# Editing a nanobody against a bacterial response regulator

The surface this nanobody covers is a patch of helices and an adjoining loop, where nonpolar side chains sit among charged ones. It belongs to a bacterial response regulator receiver protein.

The target sequence: MRKILIIDDSLYQRRSIRKILSQKPYEIQEATNGREGLEMLKSYQPDCVILDILMPDMDGLAFLATTQKQGETTPIIVLTADIQETTRRECQRLGASAIEYKPLSPLDSEKFLEMVERIIQSKGGAST

The starting nanobody: EVQLVESGGGLVQAGGSLRLSCVASGIIVEDEVMAWYRQPPGNERDWVATIYEEYISYADSVKGRFTVSRDNAKNTLYLQMNSLEPEDTATYYCWDMTKGIWGQGTLVTVSS

Here is the predicted structure of the unmutated complex.
Amino acid sequence: MRKILIIDDSLYQRRSIRKILSQKPYEIQEATNGREGLEMLKSYQPDCVILDILMPDMDGLAFLATTQKQGETTPIIVLTADIQETTRRECQRLGASAIEYKPLSPLDSEKFLEMVERIIQSKGGAST
Amino acid sequence: EVQLVESGGGLVQAGGSLRLSCVASGIIVEDEVMAWYRQPPGNERDWVATIYEEYISYADSVKGRFTVSRDNAKNTLYLQMNSLEPEDTATYYCWDMTKGIWGQGTLVTVSS
């Protein structure tokens, strides 16, 4: 069973993301802040992280910088309302596997799920 | 062995300034993702600021009043706190986010 960690301080946003992900047989856990997220990355060992970088109680870019310096190979998908180009470039530099923008329309949920599955399979199926 | 030692806390009047230091051993501060956090009495730890490479970011509540810097020769991280308010009263912690190591904290009390 594929494991997803959602890191977002908003209960509403976590519920929205969980609802989209519920269309697949994912195991899902949630962190409400980046500090908890770093701990759960180690203890839960997810196949993929969905990260909001606009968290008022942690710098989400620092999360990415931390995981990159730790040599973390778990793919991290940024899903955020921050549309600034400087933020996008920094996420890419810090090794985000994808950068997607809130809100996701219900019509786009299938495309989002396909992207998540593709990214997980690239990590989980990396026999190459 | 990694150690982070904070100092510079104390009692200060509202509107005043303090400079906190975090002296590190067992790591090179310049190479890490470093952060300042604070824990107000009876509350959870709140993010204050992060520094890695040339990037520095601040929580909205301290932006414009607090400044993070490094002295790489002394392997020391600083937090300059200006225009202090009673709401800034907390134990301030230095955190090596990369290694997951916290300092023991230094208490800052801002009186009205």
């Amino acid at each position: 069973m594929r494991k997803i960690l959602i890191i977002d301080d908003s209960l509403y946003q976590r519920r929205s993301i969980r609802k989209i992900l519920s269309q697949k047989p994912y195991e899902i856990q949630e962190a409400t802040n980046g500090r908890e997220g770093l701990e759960m990355l180690k203890s839960y060992q997810p196949d993929c992280v969905i990260l909001d970088i606009l968290m008022p109680d942690m710098d989400g870019l620092a999360f990415l910088a931390t995981t990159q310096k730790q040599g973390e190979t778990t793919p991290i998908i940024v899903l955020t309302a921050d549309i600034q180009e400087t933020t996008r470039r920094e996420c890419q530099r810090l090794g985000a596997s994808a950068i997607e923008y809130k809100p996701l329309s219900p019509l786009d949920s299938e495309k989002f799920l396909e992207m998540v599955e593709r990214i997980i399979q690239s990590k989980g199926g990396a026999s190459t | 062995e990694v150690q982070l030692v904070e100092s510079g806390g104390g009692l200060v009047q509202a509107g005043g300034s303090l400079r906190l230091s975090c002296v590190a051993s067992g790591i090179i501060v310049e190479d890490e993702v470093m952060a300042w956090y604070r824990q107000p009495p009876g509350n959870e730890r709140d993010w204050v600021a992060t520094i890695y490479e040339e990037y520095i970011s601040y929580a909205d509540s301290v932006k414009g009043r607090f400044t993070v810097s490094r002295d790489n020769a002394k392997n020391t991280l600083y937090l300059q706190m200006n225009s202090l308010e009673p709401e800034d009263t907390a134990t301030y912690y230095c955190w090596d986010m990369t290694k997951g190591i916290w300092g023991q904290g230094t208490l800052v009390t801002v009186s009205s």

Residues are numbered sequentially along each chain, without an antibody numbering scheme. Every edit is to the nanobody, and each candidate is built on the running best and compared with it. All structures and binding effects here are computed estimates, which only experiments could confirm.

## 1. Y52->L

Problem: Y52, in CDR2, lies against the target's A62, A65 and L94 and hydrogen bonds to its E90. Can leucine stand in?

Solution: The candidate is expected to be a much weaker binder, and no reliable binding pose emerges. Leucine keeps the nonpolar character but lacks the ring and hydroxyl, so it probably covers this patch less well.

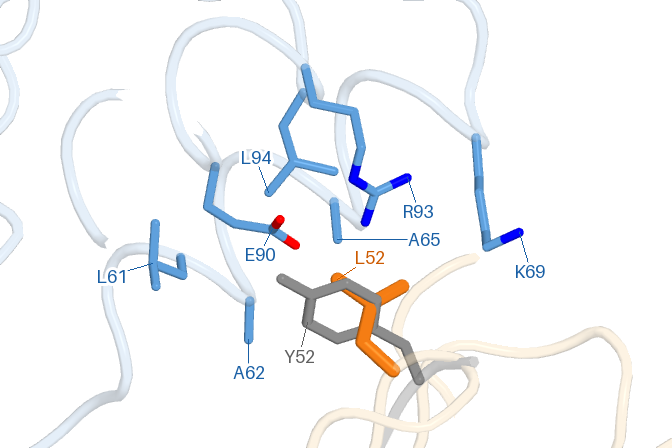
Y52->L laid onto the earlier pose near target A62, A65, E90 and L94, with the old side chain gray, the new one orange and target residues blue. These views use one predicted model apiece and draw its polar contacts as dashes; the text goes by what most predictions agree on, which may be fewer bonds.

## 2. S57->Y

Problem: S57, also in CDR2, rests against the target's loop residue D59. What does a tyrosine do here?

Solution: The edit is predicted to be very harmful. The complex has no dependable arrangement, perhaps because a large ring cannot fit so close to the loop.

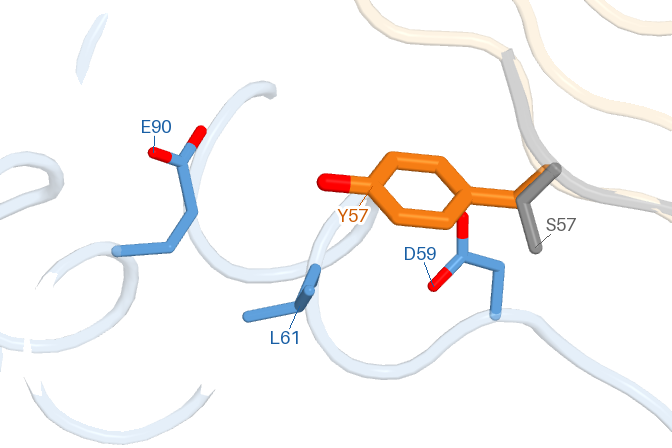
S57->Y laid onto the earlier pose, with target D59, L61 and E90.

## 3. T98->I

Problem: In CDR3, T98 leans on target K69, while its backbone hydrogen bonds to target Q70. How does isoleucine compare?

Solution: The modelled interface improves, and I98 joins the running best. It keeps those contacts and also reaches target T66, although the nanobody's D31 loses a backbone hydrogen bond to K69. Isoleucine is branched like threonine but larger and nonpolar, which likely suits T66's methyl group and K69's hydrocarbon stem.

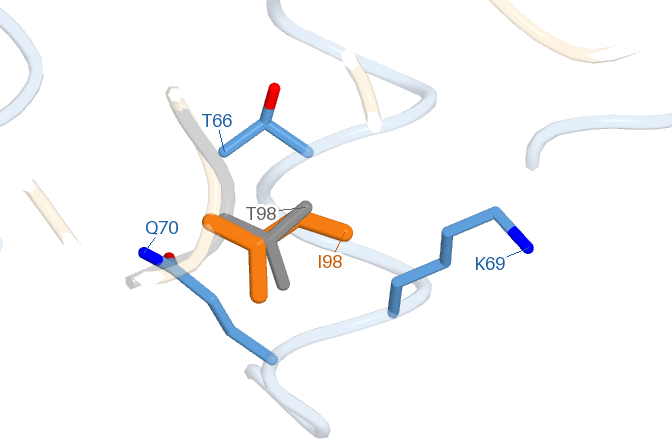
T98->I beside target T66, K69 and Q70.

## 4. M97->R

Problem: M97 of CDR3 nestles against target M58 and A62. Can arginine, another long and flexible residue, take its place?

Solution: The modelled interface deteriorates sharply, leaving the nanobody's placement uncertain. A charge is probably too costly to bury among these nonpolar neighbours.

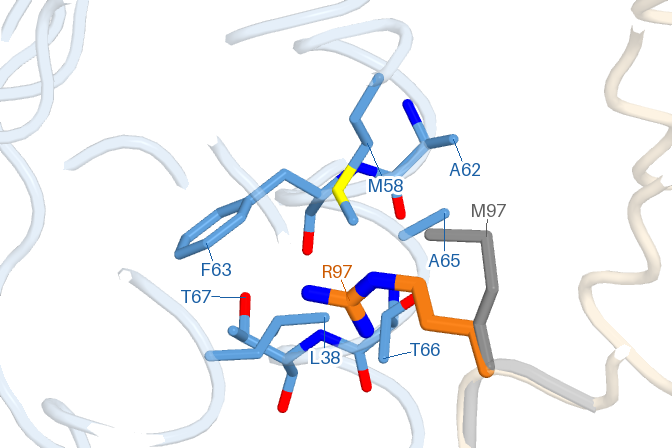
M97->R laid onto the earlier pose, with target M58, A62 and T66.

## 5. T50->N + Y52->S

Problem: In CDR2, T50 touches target A62, while Y52 spans target L61, A62, A65 and L94 and hydrogen bonds to E90. What happens with small polar residues at both sites?

Solution: A much weaker binder is expected, with no trustworthy pose. Both edits remove nonpolar surface facing the target, a plausible cause, but their shares cannot be separated.

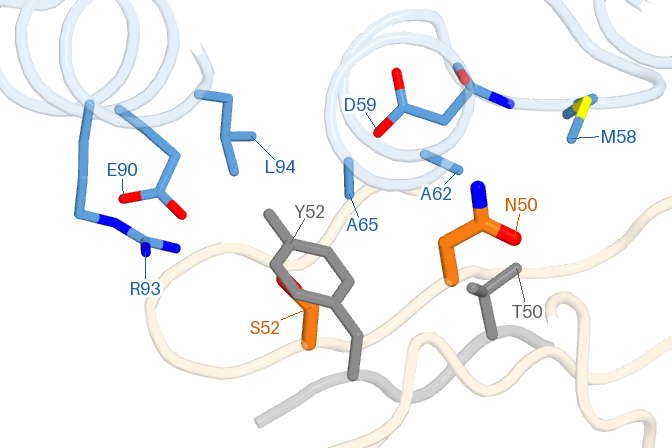
T50->N + Y52->S near target A62, A65, E90 and L94.

## 6. Y55->R

Problem: Y55 in CDR2 hydrogen bonds to target D59 and lies against D59 and L61. What comes of trading its ring for a positive charge?

Solution: The candidate is expected to be a much stronger binder and becomes the running best. R55 gives up the tyrosine's contacts and only grazes target E90. Attraction to that acidic side chain may contribute, but so light a contact does not explain so large a gain.

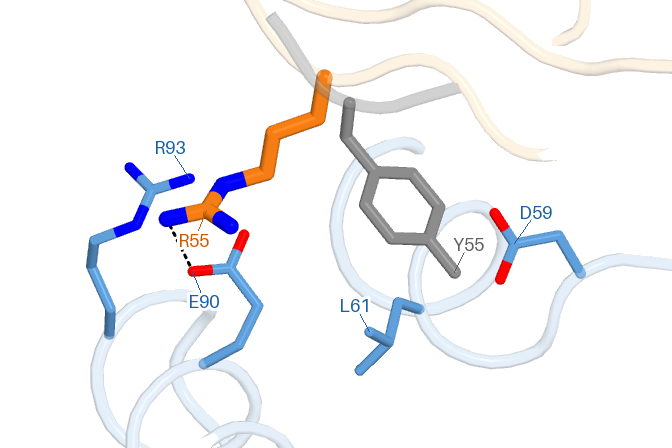
Y55->R with target D59, L61, E90 and R93.

## 7. I98->S

Problem: I98 covers target T66 and K69, with its backbone bonded to Q70. How does serine fare there?

Solution: This edit is predicted to be severely harmful, and the pose becomes unreliable. Serine offers the same backbone, so the lost side-chain packing is the likely cause. That fits the order so far, with isoleucine ahead of both threonine and serine.

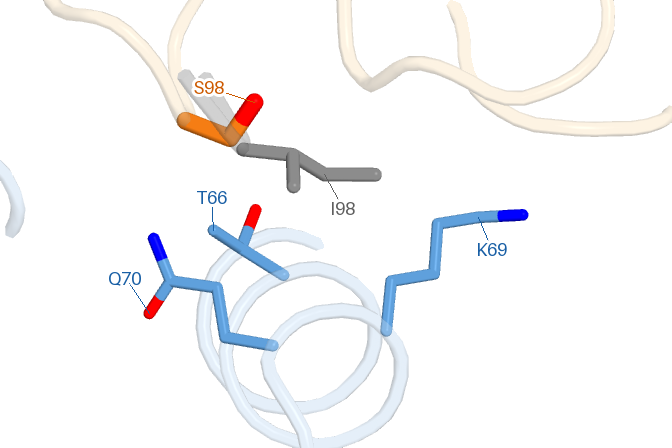
I98->S beside target T66, K69 and Q70.

## 8. Y52->V

Problem: Y52 stretches across target L61, A62, A65 and L94 to hydrogen bond with E90. What does a compact, branched valine do?

Solution: The modelled interface deteriorates. V52 retains only the contact with A65, apparently lacking the reach to cover the rest of the patch.

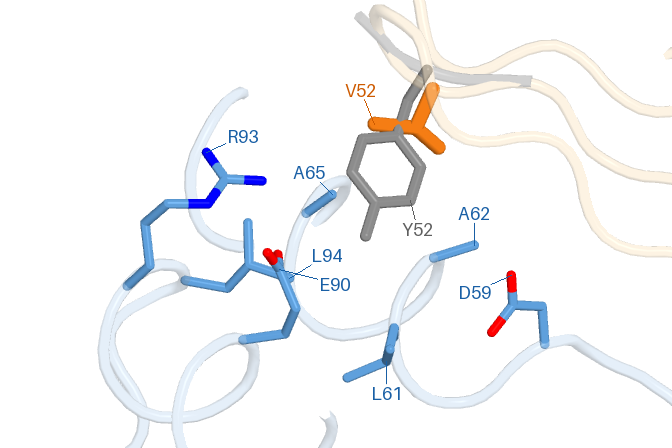
Y52->V with target L61, A62, A65, E90 and L94.

## 9. D31->I

Problem: D31, in CDR1, now just brushes target K69. What if it becomes nonpolar?

Solution: A weaker binder is expected. I31 makes no lasting contact with the target. The edit may remove a mild attraction to K69 or alter the CDR1 loop, but the contacts do not settle this.

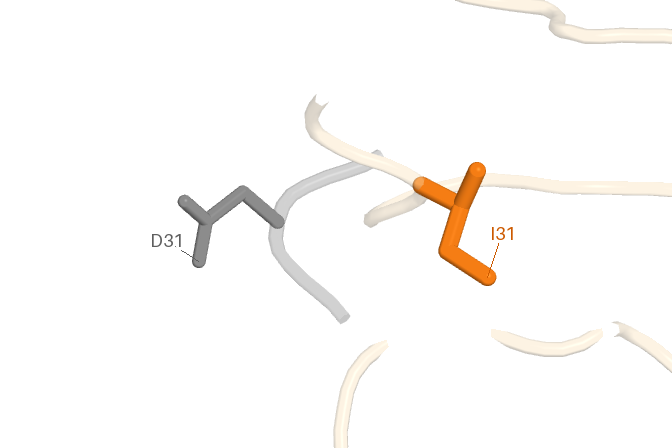
D31->I, with the old nanobody laid onto the new pose and no target residue close enough to draw.

## 10. Y52->N

Problem: Y52 pairs a hydrogen bond to target E90 with packing on L61, A62, A65 and L94. Can asparagine's amide serve instead?

Solution: The change is predicted to be very harmful, and no convincing pose is found. Asparagine can donate hydrogen bonds, but it is probably too short and too polar to replace the ring.

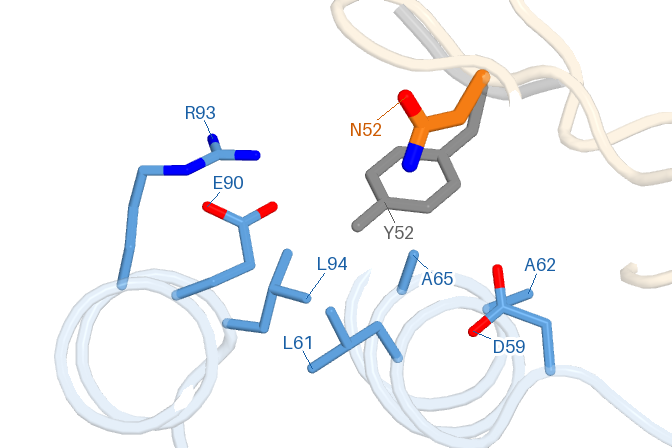
Y52->N laid onto the earlier pose, with target L61, A62, A65, E90 and L94.

## 11. E53->D + R55->L

Problem: E53 of CDR2 forms salt bridges with target K69 and R93, and R55 sits at the edge of target E90. What follows from shortening the acid and making the arginine nonpolar?

Solution: The modelled interface deteriorates greatly, and the pose is left in doubt. Aspartate may fall short of its partners, and leucine has no charge to offer E90. Either or both could be responsible.

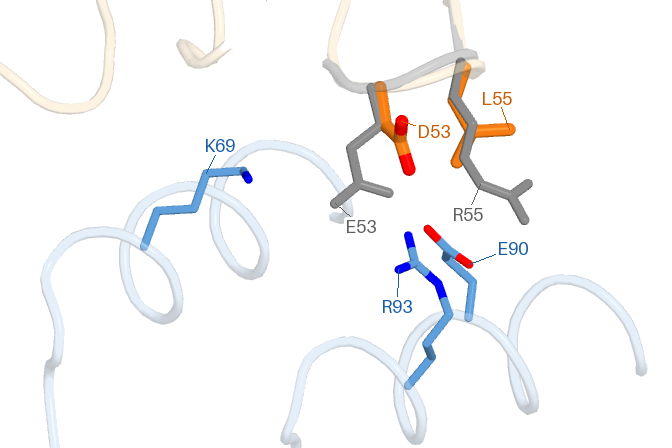
E53->D + R55->L laid onto the earlier pose, with target K69, E90 and R93.

## 12. R55->N + I98->L

Problem: R55 lightly touches target E90, while I98 rests on target T66 and K69 and bonds to Q70 through its backbone. How does a neutral amide at 55 combine with an isomer of isoleucine at 98?

Solution: The pair is expected to give a far weaker binder, without a credible pose. One edit removes a charge and the other moves a branch point, and this candidate cannot tell their effects apart.

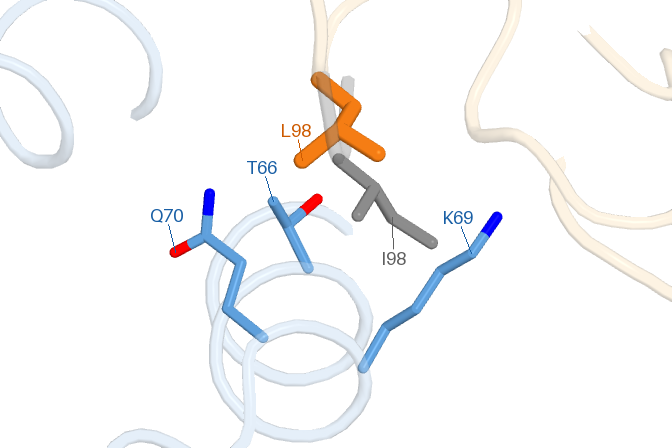
I98->L beside target T66, K69 and Q70.

## 13. R55->N

Problem: R55 makes only its glancing contact with target E90. What does asparagine do here when I98 stays in place?

Solution: Alone, the edit is predicted to be very harmful. N55 skims target E90 and R93, so the contacts reveal little. Since arginine outdoes both tyrosine and asparagine, its long, positively charged side chain probably matters. This edit could also account for the previous result, leaving the effect of L98 unknown.

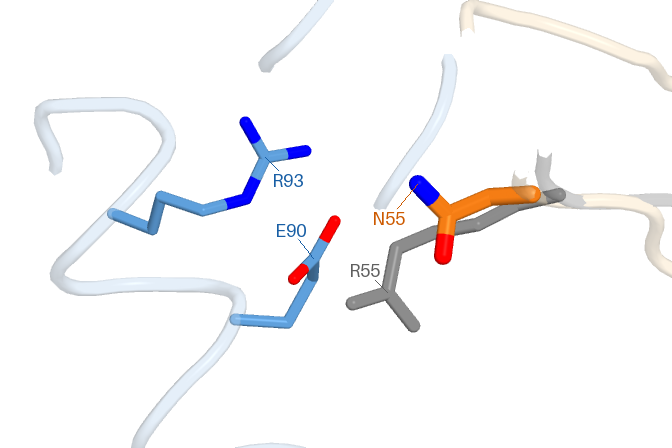
R55->N with target E90 and R93.

## 14. Y52->H + S57->A

Problem: Y52 covers target L61, A62, A65 and L94 and bonds to E90, while S57 now hydrogen bonds to target D59 as well as touching it. What do a smaller ring and an alanine change?

Solution: Together they are predicted to be harmless, with no clear gain, so the running best stays. H52 lies against target A65 and K69, A57 still touches D59, and the nanobody's D31 regains its backbone bond to K69.

The hydrogen bonds from 52 and 57 are gone, so neither seems essential in this combination. A ring at 52 and a small residue at 57 may be what counts, although the changes could be offsetting each other.

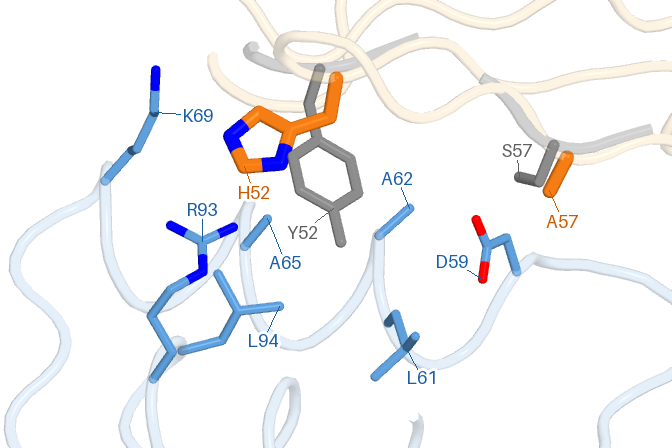
Y52->H + S57->A with target D59, A65, K69 and L94.

## 15. S57->D + I98->V

Problem: S57 touches and hydrogen bonds to target D59, and I98 meets target T66, K69 and Q70. What is the effect of an acid at 57 and a shorter branched residue at 98?

Solution: The candidate is expected to be a weaker binder. V98 preserves isoleucine's contacts and the nanobody's D31 bonds to K69 again, but D57 puts a negative charge beside target D59. That repulsion is a plausible cause, though valine's smaller size may contribute too.

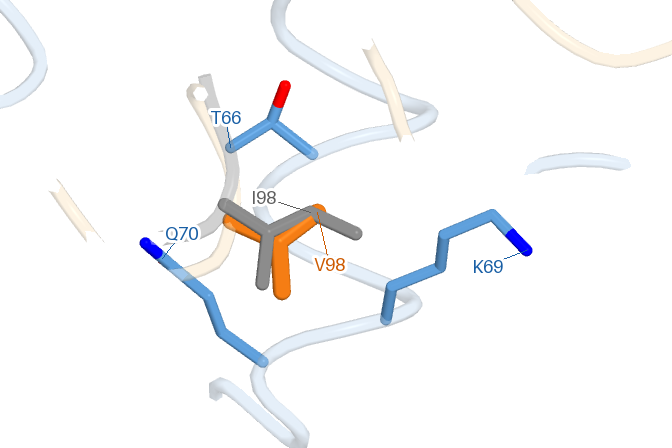
I98->V beside target T66, K69 and Q70.

## 16. I28->N + G100->D

Problem: Neither I28 in CDR1 nor G100 in CDR3 is in steady contact with the target. What happens when both become polar?

Solution: The modelled interface improves, and both edits enter the running best. N28 stays clear of the target, while D100 just reaches target K42. A weak charge attraction or a change in loop shape could be helping, but the contacts say little and neither edit can be credited alone.

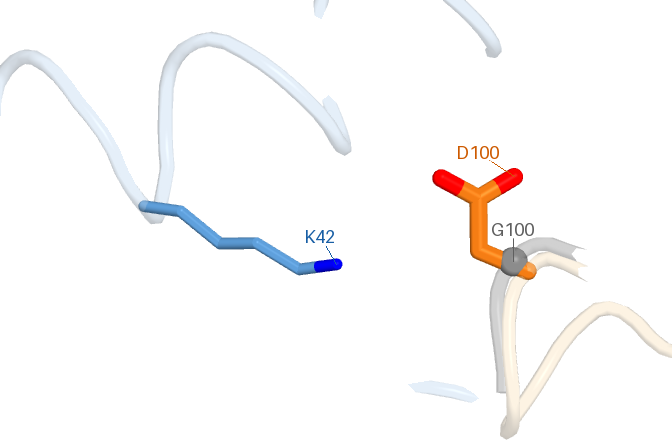
G100->D near target K42.

## 17. E53->F

Problem: E53 pairs with the positive charges of target K69 and R93. Can an aromatic ring do the job?

Solution: The modelled interface deteriorates badly. F53 lies against R93, but the salt bridges vanish. The nanobody's V33 also loses target K69, Y52 loses its bond to E90, and M97 loses T66. This suggests that the glutamate helps seat the surrounding interface.

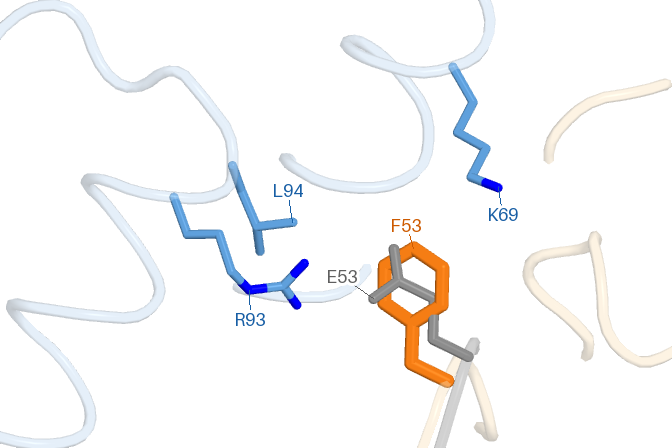
E53->F with target K69, R93 and L94.

## 18. E53->Q

Problem: E53 bridges target K69 and R93. How does glutamine, with nearly the same shape but no charge, perform?

Solution: The swap is predicted to be harmful, though less so than phenylalanine. Q53 hydrogen bonds to R93, but the salt bridges go, as does the contact between the nanobody's V33 and target K69. With shape preserved, the missing charge is the likely reason.

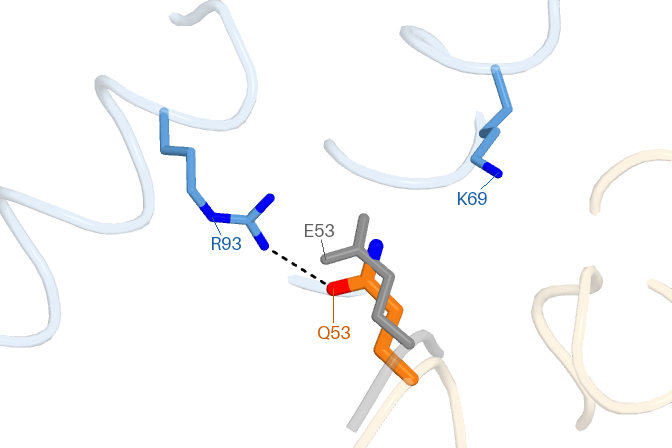
E53->Q with target K69 and R93.

## What this target wants

The overall best is candidate 16, which carries I28->N + Y55->R + T98->I + G100->D. It has a confidently modelled interface and is expected to be a much stronger binder than the start.

Its sequence: EVQLVESGGGLVQAGGSLRLSCVASGINVEDEVMAWYRQPPGNERDWVATIYEERISYADSVKGRFTVSRDNAKNTLYLQMNSLEPEDTATYYCWDMIKDIWGQGTLVTVSS

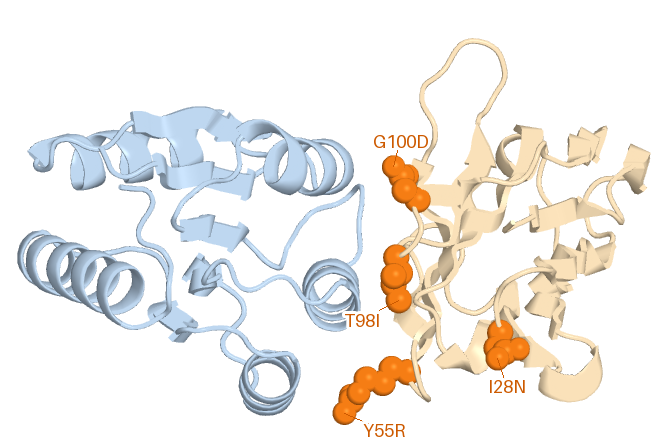
The final complex, with the target pale blue, the nanobody pale orange and the side chains that differ from the start as orange spheres.

The predictions favor a largely nonpolar centre, where the nanobody's V33, T50, Y52, M97 and I98 cover the target's M58 and the helix running from L61 to K69. Position 52 does best with a ring, 97 prefers methionine to arginine, and 98 favors isoleucine over threonine or serine. Unedited residues complete the interface: W47 and Y37 meet the target's loop around D57, while W95 and W102 lie against target R35.

Around that centre, the predictions favor matched charges. Position 53 wants glutamate, facing target K69 and R93. Position 55 wants arginine, which in the final model forms a salt bridge with target E90 despite lying near target R93. Position 57 suits a small, neutral residue beside target D59.

The changes to avoid, on these predictions, are losing the ring at 52, removing the charge at 53 or 55, putting bulk or probably an acid at 57, making D31 nonpolar, and burying a charge at 97.